The target was a SnoaL-like domain-containing protein, possibly one domain of a longer chain. Its binding site lay where a helix runs beside a loop and a strand, and the binder was a 125-residue nanobody.

Target sequence: MCQATHDLSAIFDEHVADEFVAKDVAATMATMVAEPNVNHVPTMMGGVGGAALTEFYTNYFIGHWPEDTTISPVCRTVGADRVVDEMIMSFTHDIPMPAFLPNVAPTGRPVMLPVVVVMGIEGGKVAYERIYWDQASLLAQIGLLDDTELPITGAVQARKVLDQDLPANTLLSKPHTADE

Starting nanobody: DVQLVESGGGLVQPGGSLRLSCAASGRTSGFEAPGWFRQAPGKAREFVVAIDGFGRIDDAVSLEGRFTISRDNAKNTVYLQINSLRPEDTAVYYCASSDAWIILNLAGENRYDYWGQGTLVTVSS

Predicted structure:
Amino acid sequence: MCQATHDLSAIFDEHVADEFVAKDVAATMATMVAEPNVNHVPTMMGGVGGAALTEFYTNYFIGHWPEDTTISPVCRTVGADRVVDEMIMSFTHDIPMPAFLPNVAPTGRPVMLPVVVVMGIEGGKVAYERIYWDQASLLAQIGLLDDTELPITGAVQARKVLDQDLPANTLLSKPHTADE
Amino acid sequence: DVQLVESGGGLVQPGGSLRLSCAASGRTSGFEAPGWFRQAPGKAREFVVAIDGFGRIDDAVSLEGRFTISRDNAKNTVYLQINSLRPEDTAVYYCASSDAWIILNLAGENRYDYWGQGTLVTVSS
């Protein structure tokens, strides 16, 4: 049976709401196919298949986001069988966050981060997700990566997504050493 | 940027009802997750009820379901229906909203970017 008329945006929204608002592992899995594939691209956290993803959501994702977390929309593109959603995530890193920062103790630092989610949908159910962000920026923002001589931006990259008129090419004038 | 104007406050008898309105103007993306807070004289501002960008509602358990939020997207307006009013409900009621469409803790007032000036509800004792 061909299901060309599913509202992919609504399916995306329900999946995300089950993860972040309801915090309900069973409800989250119910939005997905029997053998889904989830990958947090910079950390390779996630899983393949219903059992692996149930374990992932239970132990490493749902309930593992700082209480002050917000998700703000940027742009959503809906295709024939997938959704690409651009968003800004903001939080204070005050708890362990295994999906984004596996094995990293809380630093107390504020984070503002552009995130892109690619979600494939089959038969009205989530079949796969790939989640992308700039891990170098995240690590620099929490103080774990010394960006002194590296071409890395921090939270300003998220602000630049929201305000295209912020200065471009600022890394070209970055000091190379402390003697500059 | 986003401006919020509350209306509908006034003096009511115990057991009565009121409907408050909050009209938003300006950038519509700043009204994705509106909510209601209140502040009684001499007390901290407290959460009443909110709705997120997905239509999920969270309300203060202590208010026993007497406070209902609804919205009219065509008018960029949210409403607070207050039933079975009690003297302890006397407060200034504030509308708040956020640029975010998901706020993990809807009761967290520091998650809201825009605030109205408030409308006073007085319940006679």

All structures and binding outcomes here were predicted by a model, and none was measured. Numbering is sequential along each chain rather than following an antibody scheme. Mutations are always in the nanobody, and each variant was compared with the parent, the best design up to that point.

The first variant was F54->L + I102->R. F54 in CDR2 rested on target helix residues D13 and A17, while I102 in CDR3 lay against target I71 and hydrogen-bonded to it, backbone to backbone. Predicted affinity fell, and the model could not place the nanobody reliably. Losing the ring or pushing a charge against nonpolar I71 could each have been responsible.

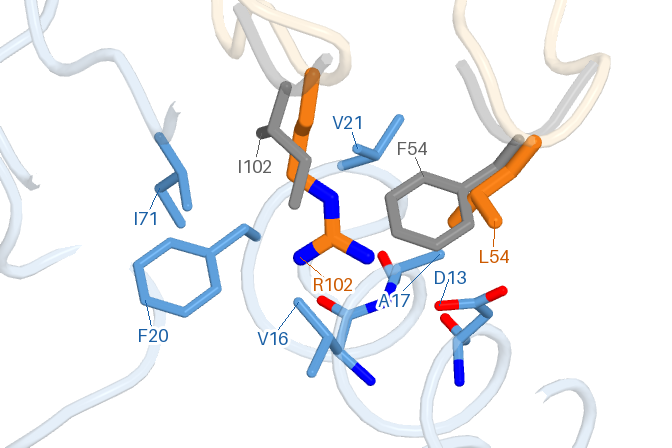
F54->L + I102->R overlaid on the parent's pose near target D13, A17 and I71, with old side chains gray, new ones orange and target residues blue. Dashes in these pictures mark polar contacts in a single prediction; the text counts only contacts that most of the models share.

W101->Q + N105->V altered CDR3, where W101 covered target I71, S72 and P73 and paired with the I71 backbone, and N105 hydrogen-bonded to target E67. The pair was computed to be unfavorable, with no dependable binding mode. Glutamine offers less surface than tryptophan, and valine's side chain cannot hydrogen-bond, so both were suspects.

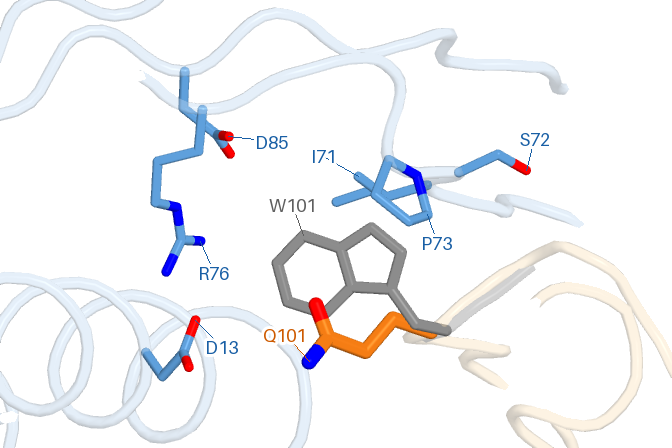
W101->Q beside target I71, S72 and P73.

In L104->F + N105->W, the same asparagine changed along with L104, which touched target F20 and T69 and bonded to the T69 backbone. This was expected to hurt, and the complex became uncertain. Adjacent aromatic rings may have been too bulky for the target loop.

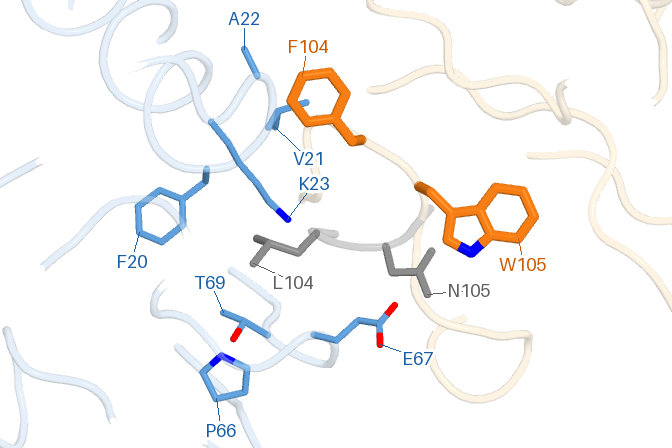
L104->F + N105->W on the parent's pose, near target F20, E67 and T69.

S29->I + G108->L replaced a CDR1 and a CDR3 residue, neither in steady contact with the target. Predicted affinity rose sharply, and this became the parent. I29 stayed off the interface, while L108 settled against target D68. That added surface was the likelier explanation, though the mutations were not tested separately.

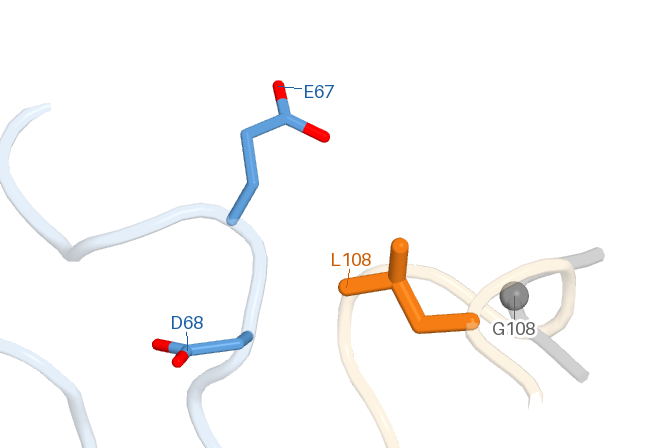
G108->L near target E67 and D68.

D52->S + D99->V + L104->M combined the leucine over target F20 and T69 with two peripheral aspartates: D52 grazed target V21, and D99 grazed target S72 and P73. Predicted affinity was essentially unchanged, so the parent stayed. S52 lost contact, V99 remained marginal, and M104 kept leucine's interactions while reaching target W65. A flexible nonpolar chain apparently fitted there.

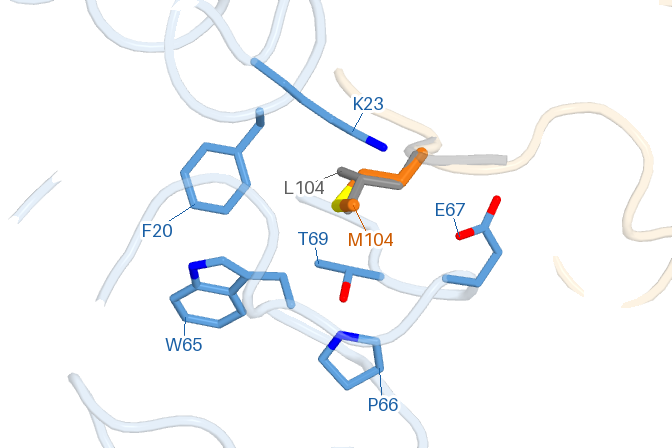
L104->M among target F20, W65 and T69.

Next came F54->M + I103->L + L104->E. In this parent F54 touched target D13, A17 and V21, I103 sat on target T70, and L104 met F20 and T69. The set was computed to be strongly unfavorable and gave no trustworthy pose. A carboxylate beside target F20, near an already acidic loop, was a plausible cause, although the other mutations may have contributed.

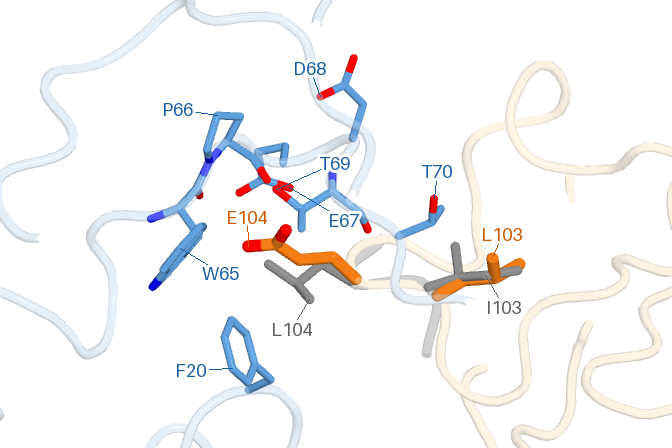
I103->L + L104->E on the parent's pose, near target F20, T69 and T70.

I103->V + L104->Y again changed the residues lying on target T70 and on F20 and T69. Predicted affinity fell steeply, leaving the placement unresolved. Valine may have covered T70 less well, and tyrosine, like phenylalanine earlier, may have fitted poorly where leucine and methionine were accepted.

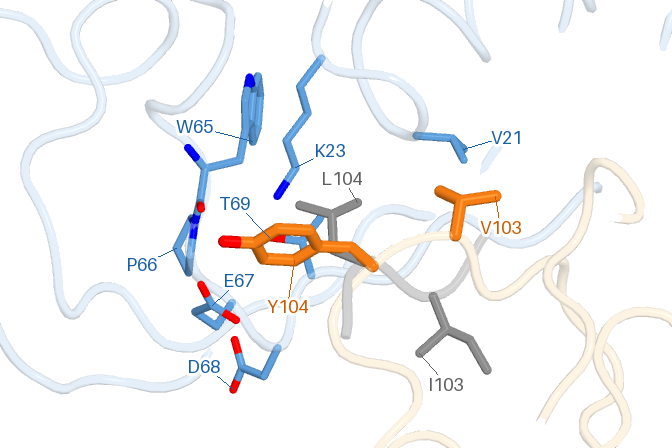
I103->V + L104->Y on the parent's pose, near target W65, E67 and T69.

F54->Y + W101->R changed the ring on target D13, A17 and V21 and the tryptophan on target I71 and P73. This was expected to help, and both mutations were carried forward. Y54 hydrogen-bonded to D13 and touched target V16 as well as A17. R101 kept the I71 backbone bond and the P73 contact but sat near the like-charged target R76, and nanobody R111 lost its salt bridge to target D68. The new hydrogen bond may have helped, but these mixed changes did not clearly explain the gain.

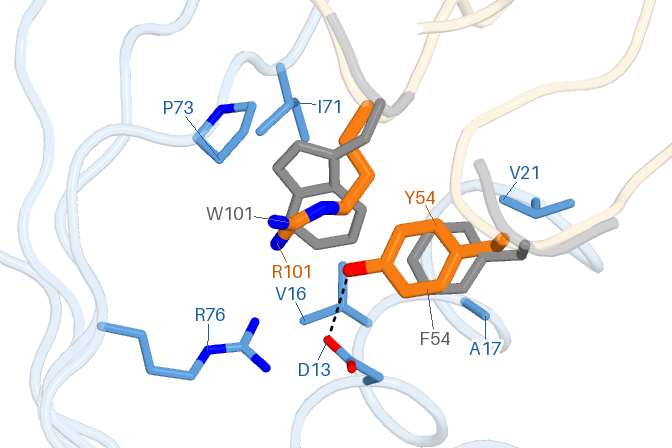
F54->Y + W101->R near target D13, V16, P73 and R76.

Y54->M + R111->Q removed the tyrosine bonded to target D13 and a CDR3 arginine that lay across target D68 and T70, hydrogen-bonding to the D68 backbone. Predicted affinity fell. M54 touched only D13, and Q111 kept its packing without the hydrogen bond. Nanobody L108 gained contact with target E67, but I102 lost target F20. Thinner coverage of the helix probably contributed.

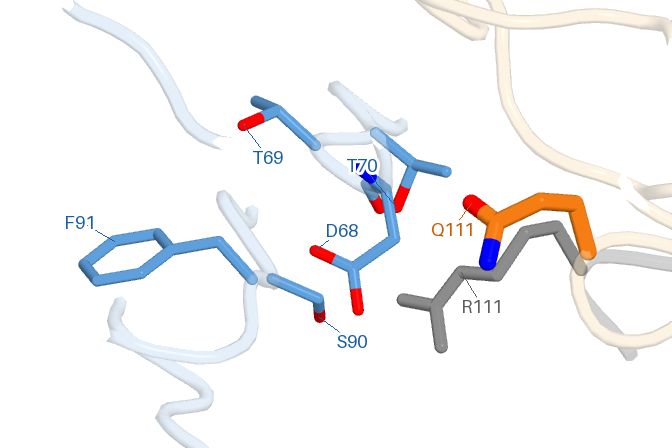
R111->Q beside target D68 and T70.

Y54->F + I57->T + D99->M took the hydroxyl off the ring on target D13, V16 and A17. I57 had no regular target contact, and D99 only brushed target S72 and P73. The result was computed to be about neutral and was not kept. F54 touched D13, A17 and V21, while T57 and M99 added no contacts. The ring seemed to matter more than its hydrogen bond.

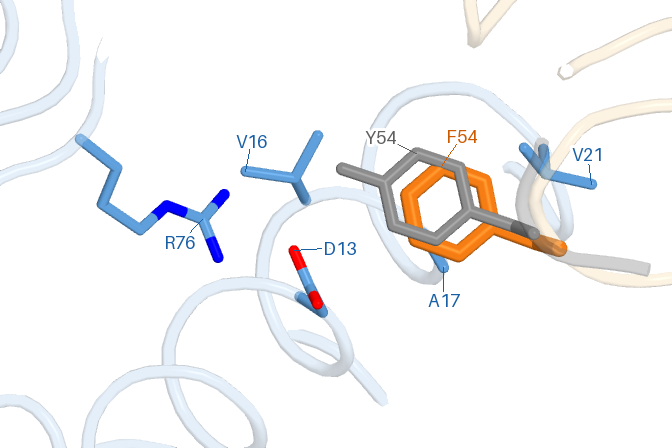
Y54->F near target D13, A17 and V21.

I103->V + N105->D shortened the residue on target T70 and charged the asparagine that held target E67 through both backbone and side chain. This was expected to hurt badly, and no reliable complex emerged. Aspartate lacks asparagine's side-chain donor and would likely repel E67, but I103->V had also appeared in an earlier large loss.

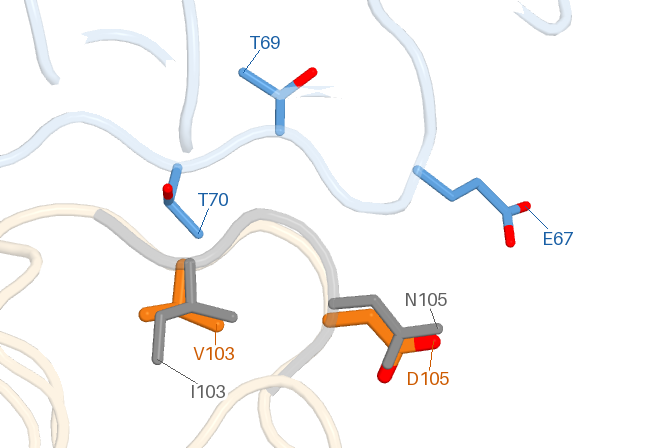
I103->V + N105->D beside target E67, T69 and T70.

With Y54->R + A100->W, the tyrosine on target D13, V16 and A17 changed together with a small CDR3 residue resting on target T70. Predicted affinity dropped a long way, and the pose was uncertain. Tryptophan may have crowded the strand, while arginine, though able in principle to pair with D13, gave up the ring.

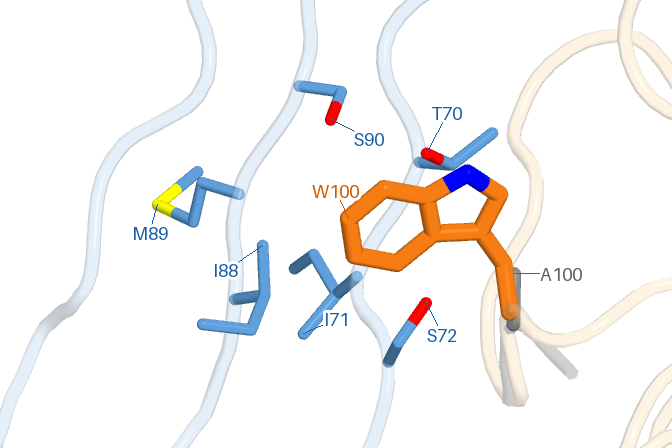
A100->W on the parent's pose, near target T70, I71 and S72.

R56->F + N105->F put rings in place of the CDR2 arginine touching target V21 and the asparagine bonded to target E67. The combination was computed to be highly unfavorable, without a credible binding mode. Phenylalanine could not supply the side-chain bond to E67, which fitted the other losses involving N105, although F56 may have shared the blame.

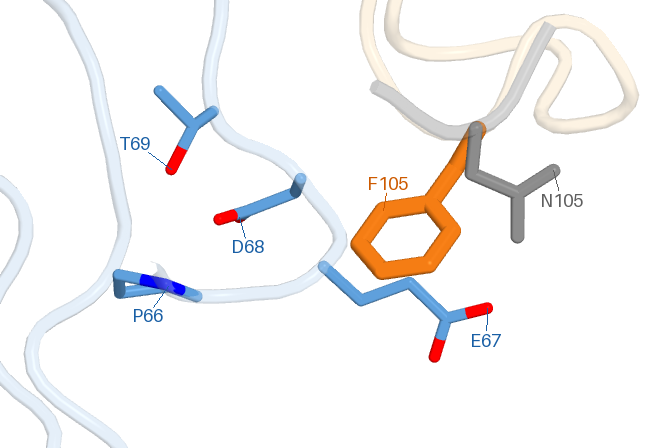
N105->F on the parent's pose, near target P66, E67 and D68.

Y54->G + N105->I changed the side chains hydrogen-bonded to target D13 and E67. Predicted affinity fell heavily, and the model settled on no clear placement. Glycine left nothing to cover the helix and isoleucine offered E67 no polar side chain, so both ends of the interface were probably weakened.

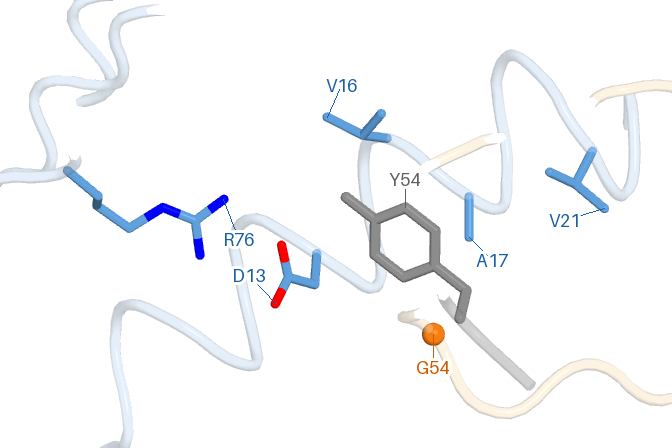
Y54->G near target D13, V16 and A17.

Y54->F + I102->L made conservative swaps at the ring on target D13, V16 and A17 and at the isoleucine touching target F20, V21 and I71. This was expected to make little difference, and the parent was retained. L102 kept F20, I71 and the backbone bond but lost V21, which F54 picked up, and nanobody L104 reached target E67. Similar nonpolar coverage probably accounted for the tie.

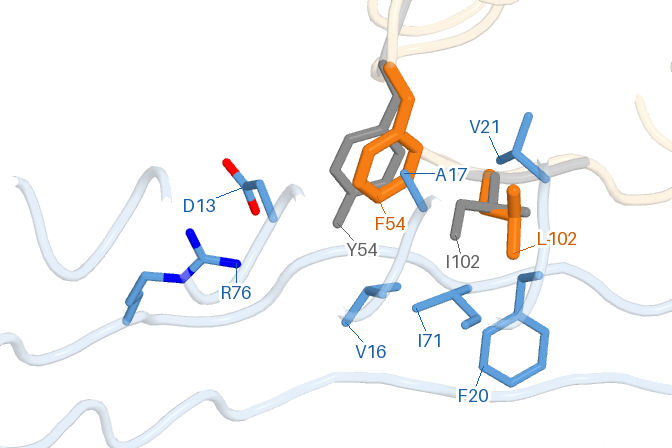
Y54->F + I102->L near target D13, F20, V21 and I71.

In D52->F + R101->Y + I102->V, D52 had skimmed target V21, R101 had touched target P73 near R76, and I102 had spanned target F20, V21 and I71. Overall, the change was computed to be unfavorable. F52 gained firmer contact with V21, Y101 covered I71 through P73 and hydrogen-bonded to target D85, and nanobody R111 regained its D68 salt bridge. V102, however, no longer reached F20 or V21, a loss that may have outweighed those gains.

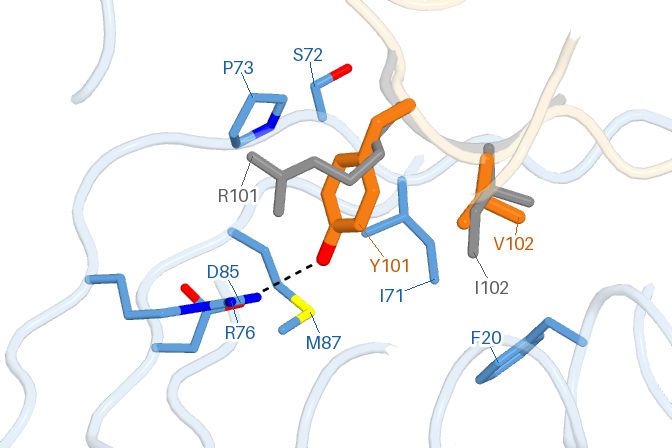
R101->Y + I102->V near target F20, I71, P73 and D85.

A33->S + R56->K + R111->L changed a CDR1 alanine away from the interface, the arginine on target V21, and the arginine lying over target D68 and T70 with a bond to the D68 backbone. Predicted affinity rose, and all three were kept. S33 stayed clear of the target, K56 still touched V21, and L111 covered D68 and T70 without the hydrogen bond. Leucine may suit that surface at a lower desolvation cost, but no mutation could be credited alone.

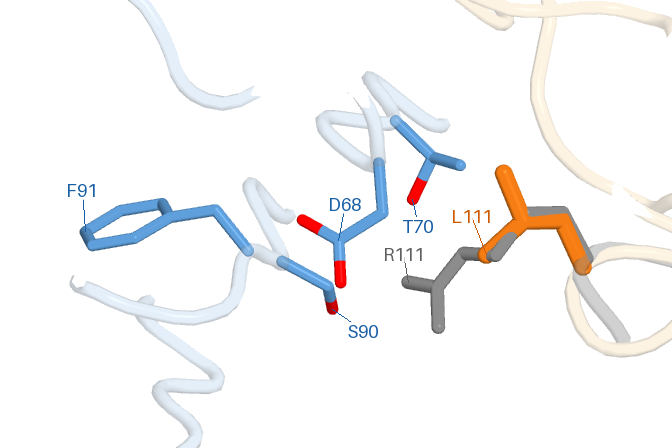
R111->L beside target D68 and T70.

That variant was the best overall, with a confidently modelled interface and much higher predicted affinity than the start. It carried S29->I + A33->S + F54->Y + R56->K + W101->R + G108->L + R111->L.

Final nanobody: DVQLVESGGGLVQPGGSLRLSCAASGRTIGFESPGWFRQAPGKAREFVVAIDGYGKIDDAVSLEGRFTISRDNAKNTVYLQINSLRPEDTAVYYCASSDARIILNLALENLYDYWGQGTLVTVSS

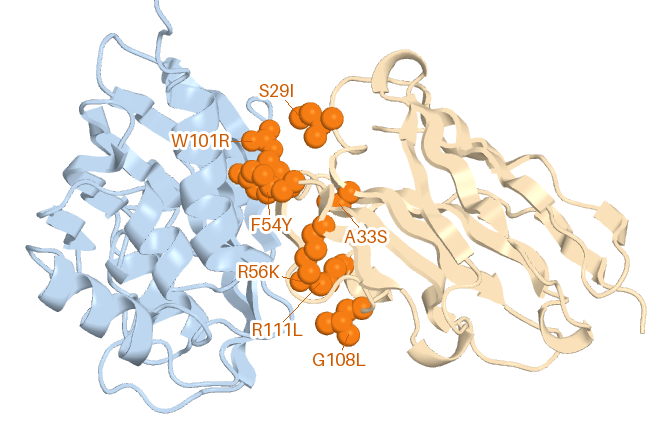
The final complex, with the target pale blue, the nanobody pale orange and the side chains that differ from the start as orange spheres.

Since mutations always came in groups, the preferences at each position are inferences. The predictions favored a CDR3 running along target E67 through I71, with backbone hydrogen bonds from nanobody positions 101, 102, 104 and 105. Its side chains did best with alanine at 100 and isoleucine at 103 over target T70, isoleucine or leucine at 102 reaching target F20, leucine or methionine at 104, and asparagine at 105 for target E67. Position 101 accepted tryptophan or arginine. Leucines at 108 and 111, beside target D68, each arrived with a predicted gain, and a salt bridge there was dispensable. In CDR2, the models preferred tyrosine or phenylalanine at 54 against the target helix, with lysine or arginine at 56 on target V21.

The changes to avoid, going by the predictions, were losing the ring at 54, adding bulk at 100, shortening or charging 102, placing a ring or an acid at 104, and replacing I103 or N105.